# Editing a nanobody against a Lactobacillaceae eL8-family protein

The target is a ribosomal protein eL8/eL30/eS12/Gadd45 domain-containing protein from Lactobacillaceae.

Target sequence: MNDNDRFSNLLGLARRAGKLISGEQQVLQSIRSQKAKLIVISTDLGAATRKKISDKCTTYQVPLLAFMNREMLSQAIGQSRSAVAIEDQGFAKALLKLNIEEGA

Starting nanobody, numbered sequentially along its chain: EVQLVESGGGLVQAGGSLGLSCSASGLVFIVYAFGWYRQAPGKQREFVARITRNGKIKYADTVKGRFTISRDNAKNTVYLQMNSLKPEDTAVYYCSSYQPGLPEYWGQGTLVTVSS

Predicted complex (target, then binder):
């Protein structure tokens, strides 16, 4: 199992554990309230929403990863979404350690 | 506001060494990959070295064995140690940050001149 698969599996686990928040407004609120420990957005998230979320992550110093297209992210969490917040430090640290697909 | 600031450039004799630094501010450093690029007068900007957020490294063939890229996540700094310098290494060196799906950020560059 490669790290891309492990990343997807961990997202699913975080959702089942009640530690994953999804949707643009709820993600933005999670950042502002300091509950978010990691934000994951799809690589095909629209430019306006991507900028809004990334600016908030910069302001509040929340880690942000862009990974997977919308279809893959939605499959990983079982909901049709392009942005999620991880509200648990343990899950966030585990996700950040994975060496996911890096196009550089 | 994101800023990348290069330092350490200067004049050095062929065969010598020079260390460059890139200080990053305004971003969450640990989620970005960083790279060094260079541009000689009249030439296109070319890749020199890159380091991912997890520490995976790639070098251009022209600098392998002579240059070493590293990152210090505690200091929000990326380094390029340049050894065995040649006149052909003369260029403005740029630091960049990137993450797929997000904008790249670039520094203003630092000039390295290698005299024969």
């Amino acid at each position: 199992m490669n790290d891309n698969d492990r990343f997807s599996n961990l997202l699913g686990l975080a959702r089942r554990a009640g530690k994953l928040i999804s949707g643009e407004q709820q993600v933005l609120q999670s950042i502002r309230s300091q509950k978010a420990k990691l934000i994951v957005i799809s690589t095909d998230l629209g430019a306006a929403t991507r900028k809004k979320i990334s600016d908030k992550c910069t302001t509040y110093q929340v880690p942000l990863l862009a990974f997977m297209n919308r279809e893959m992210l939605s499959q990983a969490i079982g909901q049709s979404r392009s942005a999620v917040a991880i509200e648990d430090q343990g899950f966030a640290k585990a996700l950040l350690k994975l060496n996911i697909e890096e196009g550089a | 506001e994101v800023q990348l600031v290069e330092s350490g450039g200067g004049l050095v004799q062929a065969g010598g060494s020079l260390g460059l630094s890139c200080s990053a501010s305004g971003l969450v450093f640990i989620v970005y990959a960083f790279g060094w690029y260079r541009q000689a007068p009249g030439k296109q900007r070319e890749f020199v070295a890159r380091i991912t957020r997890n520490g995976k490294i790639k070098y251009a063939d022209t600098v392998k064995g002579r240059f070493t890229i590293s990152r210090d996540n505690a200091k929000n700094t990326v380094y390029l140690q340049m050894n065995s310098l040649k006149p052909e290494d003369t260029a403005v060196y740029y630091c960049s940050s990137y993450q797929p799906g997000l904008p790249e950020y670039w520094g203003q560059g630092t000039l390295v001149t290698v005299s024969s």

All structures and binding outcomes here are computed predictions, not measurements.

## Mutant 1

Does a nanobody carrying Gly26→Trp and Pro100→Leu outperform the starting design at binding? No, it is predicted to underperform badly.

Gly26 in CDR1 only grazes target Thr58, and Pro100 in CDR3 only grazes target Ala66, Glu102 and Gly103. The mutant has no reliable pose. Glycine and proline both shape loops, so replacing them may matter despite their light contacts. The starting design remains the incumbent.

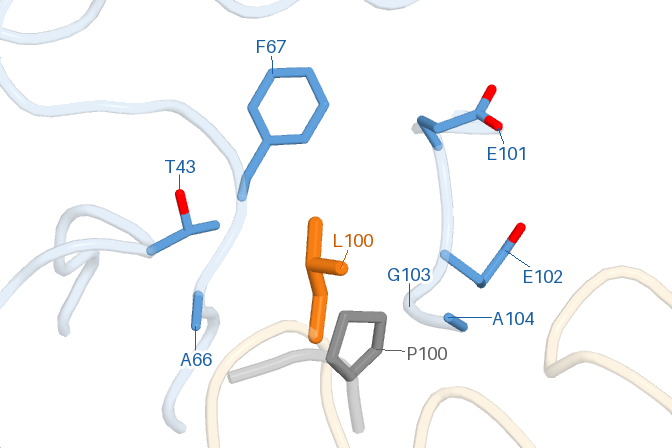
Pro100→Leu near target Ala66, Glu102 and Gly103, with the old side chain gray, the new one orange and target residues blue. The close-ups each come from a single predicted structure, whose polar contacts are dashed; some don't hold up in repeat predictions, and the text doesn't count them.

## Mutant 2

Suppose Val28→Leu, Asn54→His and Gly101→Leu are introduced. What happens to binding? It is predicted to weaken sharply.

In the incumbent, Val28 rests on target Gln61 and Pro63, Asn54 in CDR2 meets target Asn99, and the Gly101 backbone hydrogen-bonds to target Arg50. The mutant cannot be placed with confidence. All three side chains grow, so crowding is plausible, though we cannot say where.

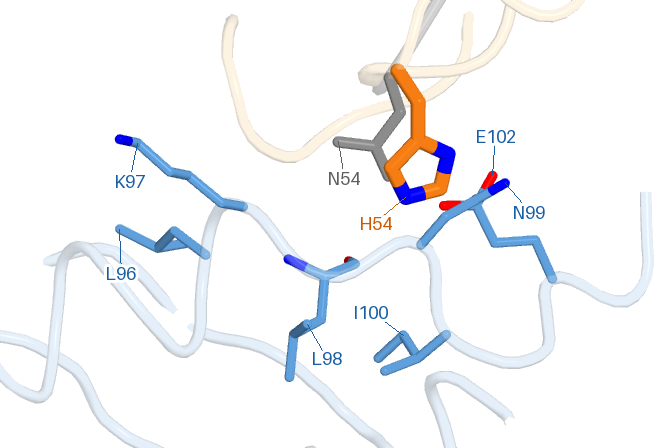
Asn54→His, overlaid on the incumbent's pose, near target Lys97, Leu98 and Asn99.

## Mutant 3

Do Val28→Leu, Thr52→Tyr and Leu102→Tyr reduce affinity? Yes, predicted affinity falls steeply.

Thr52 in CDR2 has no steady contact, while Leu102 in CDR3 lies against target Arg50 and Leu64. No dependable pose emerges. Either new ring, or the longer side chain at binder position 28, could spoil the fit.

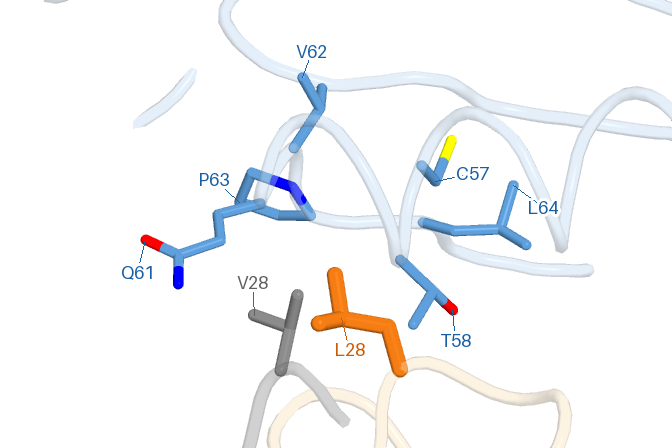
Val28→Leu beside target Gln61, Val62 and Pro63.

## Mutant 4

Is binding lost with Val28→Tyr, Val31→Glu and Leu102→Ile? Yes, modelled binding declines severely.

The incumbent's two CDR1 valines cover target Gln61, Pro63 and Leu65, a largely nonpolar patch. Glutamate would bring a charge onto it and tyrosine considerable bulk, while isoleucine reshapes the CDR3 contact. With no convincing pose, these remain possible explanations only.

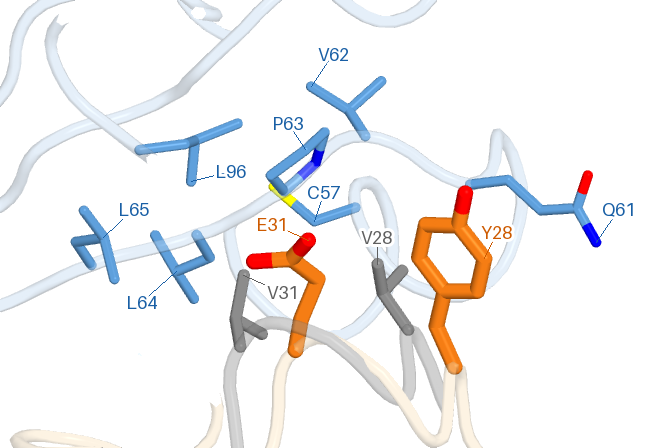
Val31→Glu and Val28→Tyr along target Gln61, Pro63 and Leu65.

## Mutant 5

Does the mutant with Arg53→Lys, Tyr98→Leu and Leu102→Ser outperform the incumbent? No, it is predicted to do far worse.

Arg53 in CDR2 lies on target Leu65 and hydrogen-bonds to the backbone of target Leu96 and Leu98. Lysine keeps the charge but lacks arginine's broad, flat tip, and serine gives up Leu102's nonpolar surface. Tyr98 in CDR3 has no steady target contact. The mutant's pose is unresolved, so blame cannot be assigned.

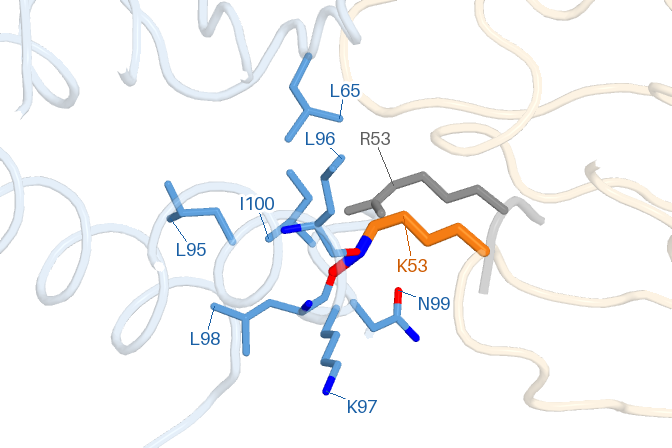
Arg53→Lys near target Leu65, Leu96 and Leu98.

## Mutant 6

Suppose we make Asn54→Leu, Lys56→Arg and Ile57→Thr, all in CDR2. What happens to binding? It is predicted to improve.

Leu54 keeps asparagine's contact with target Asn99 and adds target Lys97, whose hydrocarbon stem may suit a leucine. Arg56 brushes target Asn99, where lysine had no steady contact, and position 57 still has none.

Elsewhere, binder Gln99 loses its contact with target Leu65 and its backbone bond to target Ala66, and binder Leu102 leaves target Leu64. The CDR2 changes apparently outweigh these losses. All three edits carry forward in the new incumbent.

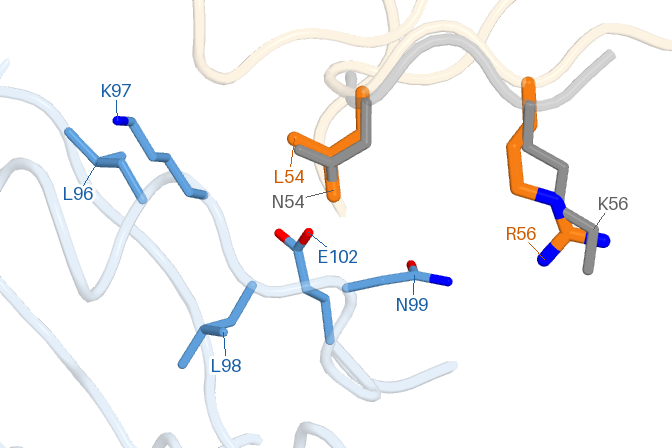
Asn54→Leu and Lys56→Arg beside target Lys97 and Asn99.

## Mutant 7

Do Ile30→Leu and Arg53→Lys reduce affinity? Yes, computed affinity drops greatly.

Lys53 retains the backbone bonds to target Leu96 and Leu98. However, it loses arginine's packing on target Leu65 and Glu102, along with a salt bridge to that glutamate. Leu30 in CDR1 loses isoleucine's faint touch on target Leu96. The pose shifts, and binder Gln99 regains target Leu65. Charge and backbone bonds alone seem insufficient at position 53, although the other edit may contribute.

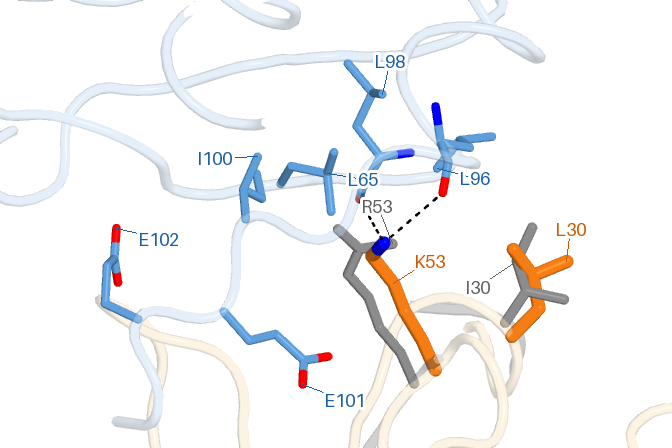
Arg53→Lys and Ile30→Leu near target Leu65, Leu96, Leu98 and Glu102.

## Mutant 8

Is binding lost with Val28→Leu, Arg53→Tyr and Leu102→Val? Yes, predicted binding deteriorates sharply.

Tyrosine cannot reproduce Arg53's salt bridge, and valine has less reach than Leu102, which in this incumbent meets target Ser54. The Val28 contact with target Gln61 and Pro63 is also at stake. No trustworthy pose is found to separate these effects.

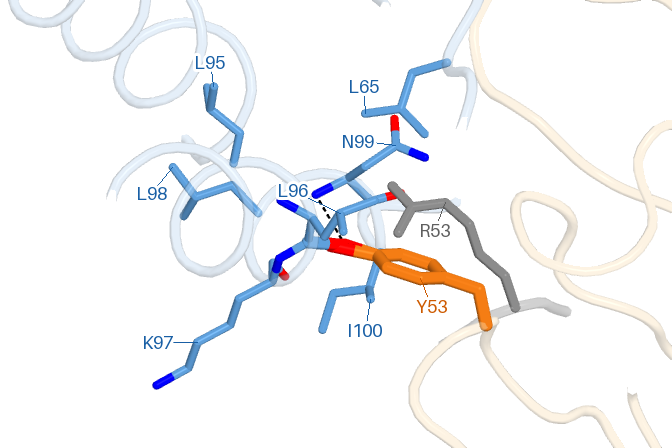
Arg53→Tyr near target Leu65, Leu96 and Leu98.

## Mutant 9

Does the mutant with Gly26→His and Gln99→Asn outperform the incumbent? Yes, it is predicted to do so by a wide margin.

Where Gly26 only skims target Thr58 and Gln61, His26 makes a hydrogen bond from its backbone to that glutamine. Binder Asn99 keeps glutamine's bond to the backbone of target Leu64, using a side chain one carbon shorter. This may draw CDR3 closer, since Pro100 now rests on target Ala66 and Leu102 returns to target Leu64. Neither edit can claim the gain alone, and both enter the new incumbent.

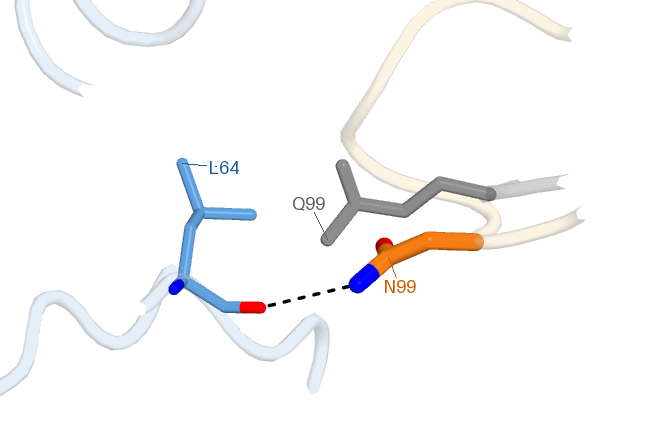
Gln99→Asn beside target Leu64.

## Mutant 10

Suppose Arg56→Lys, Asn99→Gln and Pro100→Phe are introduced. What happens to binding? It is expected to become much weaker.

Phe100 reaches target Ile41, Arg50 and Ala66, but proline's backbone bond to that arginine disappears. Gln99 no longer bonds to target Leu64 and merely grazes target Ser54, while Lys56 loses touch with target Asn99.

The pose shifts. Binder Val28 gains target Val62, but His26 loses its bond to target Gln61, and Leu102 leaves target Ser54 and Leu64. The ring's new packing may come at the expense of the wider fit.

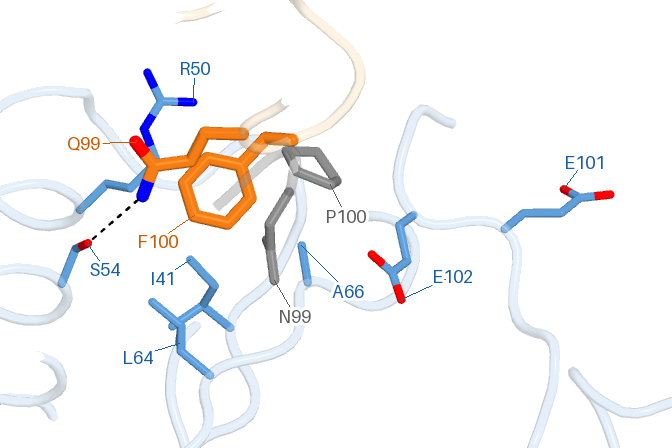
Pro100→Phe and Asn99→Gln among target Ile41, Arg50, Ser54, Leu64 and Ala66.

## Mutant 11

Do Val31→Ile and Thr52→Ser reduce affinity? Yes, predicted affinity decreases.

Ile31 keeps valine's contacts with target Pro63 and Leu65 and adds target Leu64. Position 52 has no steady contact before or after. The contacts do not explain this decline, and an added contact is evidently no guarantee of improvement.

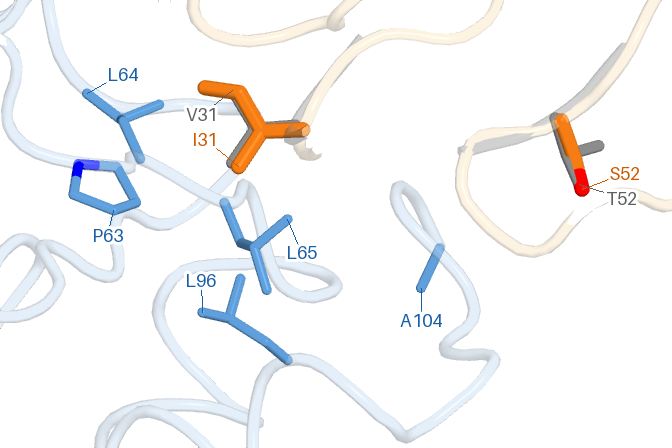
Val31→Ile and Thr52→Ser, with target Pro63, Leu64 and Leu65.

## Mutant 12

Is binding lost with Leu54→Asn and Arg56→Lys? Yes, modelled binding declines.

Old and new residues alike meet target Asn99, position 54 closely and position 56 lightly, so the contacts offer no explanation. Still, this reverses two edits from mutant 6 while keeping Thr57, which suggests that Leu54, Arg56 or the pair is useful.

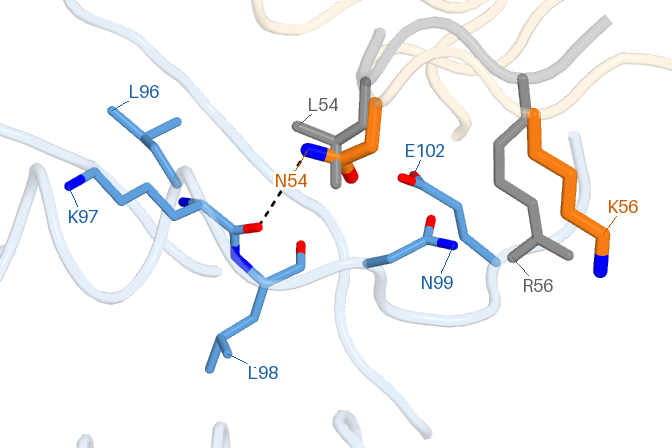
Leu54→Asn and Arg56→Lys near target Lys97 and Asn99.

## Mutant 13

Does the mutant with Arg53→Leu and Gly101→Arg outperform the incumbent? No, it is predicted to fall far behind.

A leucine side chain cannot make Arg53's hydrogen bonds to target Leu96 and Leu98. Gly101 sits close to target Ile41, Arg50, Ser54, Leu64 and Ala66, so an arginine there risks crowding and charge repulsion. The model finds no secure placement.

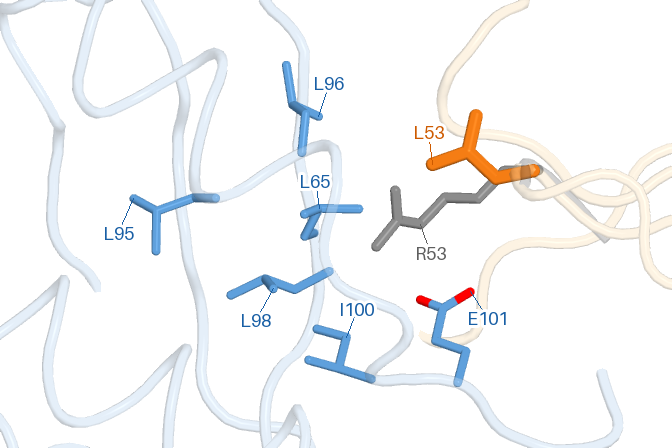
Arg53→Leu, overlaid on the incumbent's pose, near target Leu65, Leu96 and Leu98.

## Mutant 14

Suppose we make Ala33→Gly, Arg50→Asp and Gly101→Glu. What happens to binding? It is predicted to weaken greatly.

Glu101 forms a salt bridge with target Arg50 and lies against target Ile41 and Ala66. Yet binder Asn99 loses its bond to target Leu64, and Pro100 leaves target Ala66, perhaps displaced by the new side chain. In CDR2, Asp50 loses the packing and backbone bond that the binder's own Arg50 makes with target Ala104. Position 33 in CDR1 has no steady contact either way. The salt bridge apparently cannot offset the losses.

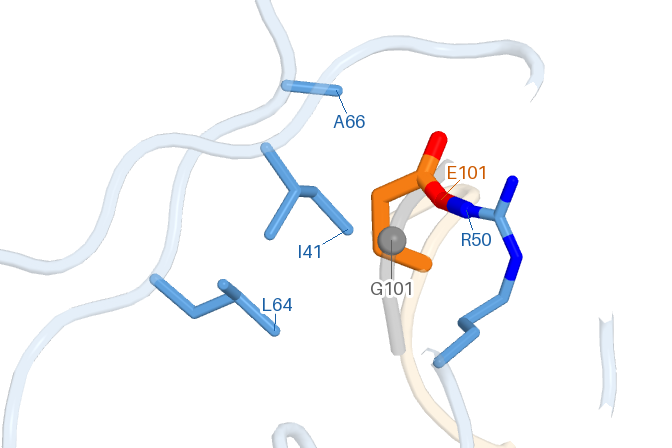
Gly101→Glu among target Ile41, Arg50, Leu64 and Ala66.

## Mutant 15

Do Leu54→His and Pro100→Trp reduce affinity? Yes, computed affinity falls markedly.

In the incumbent, Leu54 meets target Asn99, while Pro100 rests on target Ala66 and bonds through its backbone to target Arg50. The mutant has no credible pose. Tryptophan may be too large here, or the loop may need proline's rigidity, but histidine could share the blame.

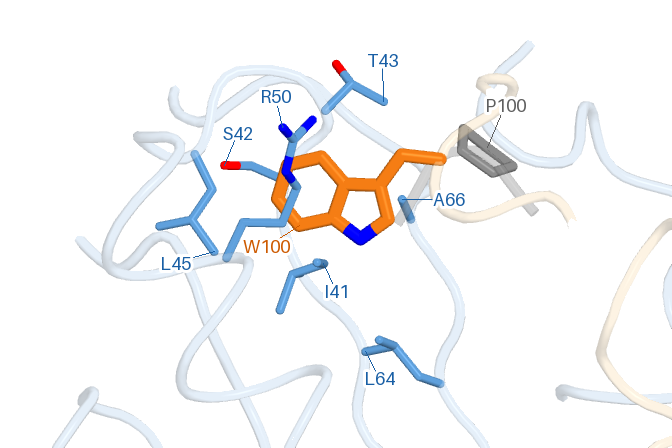
Pro100→Trp near target Ile41, Arg50 and Ala66.

## Mutant 16

Is binding lost with Val28→Pro and Val31→Ala? Yes, predicted binding declines steeply.

Pro28 keeps valine's contacts with target Gln61 and Pro63 and adds target Val62. Ala31 still meets target Pro63 but no longer reaches target Leu65. Lost nonpolar cover may be responsible, as may proline's constraint on CDR1.

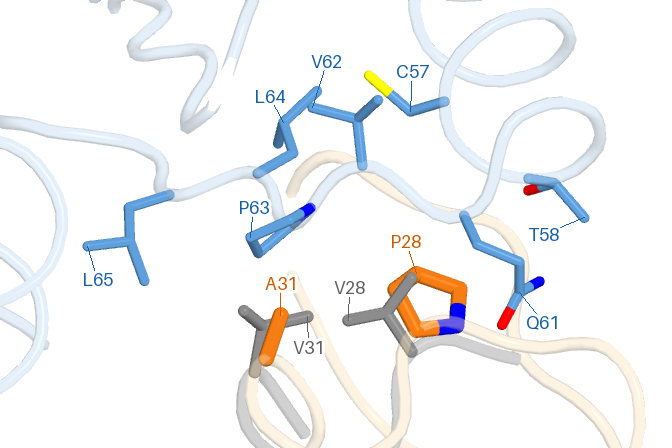
Val28→Pro and Val31→Ala along target Gln61, Val62, Pro63 and Leu65.

## What does this target want from a binder?

The best design is mutant 9, which carries Gly26→His, Asn54→Leu, Lys56→Arg, Ile57→Thr and Gln99→Asn. It has a confidently modelled interface and is predicted to bind far better than the starting nanobody.

Final sequence: EVQLVESGGGLVQAGGSLGLSCSASHLVFIVYAFGWYRQAPGKQREFVARITRLGRTKYADTVKGRFTISRDNAKNTVYLQMNSLKPEDTAVYYCSSYNPGLPEYWGQGTLVTVSS

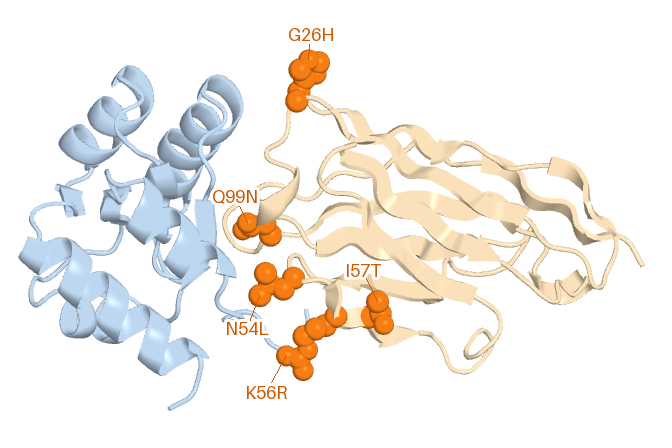
The final complex, with the target pale blue, the binder pale orange and side chains that differ from the start as orange spheres.

In CDR1, the predictions favor compact valines at 28 and 31 over target Gln61, Pro63 and Leu65, with His26 bonding through its backbone to target Gln61.

In CDR2, they favor arginine at 53, which both covers target Leu65 and bonds to the backbone of target Leu96 and Leu98. Binder Arg50 holds target Ala104, and Leu54, paired with Arg56, is preferred beside target Asn99.

In CDR3, they favor a short amide, Asn99, bonding to the backbone of target Leu64. Pro100 follows against target Arg50 and Ala66, then the tiny Gly101, and nonpolar Leu102 against target Ser54 and Leu64.

The predictions argue against bulk at binder positions 100 and 101, against resizing or charging the CDR1 valines, and against replacing Arg53 or Leu102. Since every mutant combines edits, these preferences are inferences. Above all, the models discourage trading the existing hydrogen bonds and close fit for one appealing ring contact or salt bridge.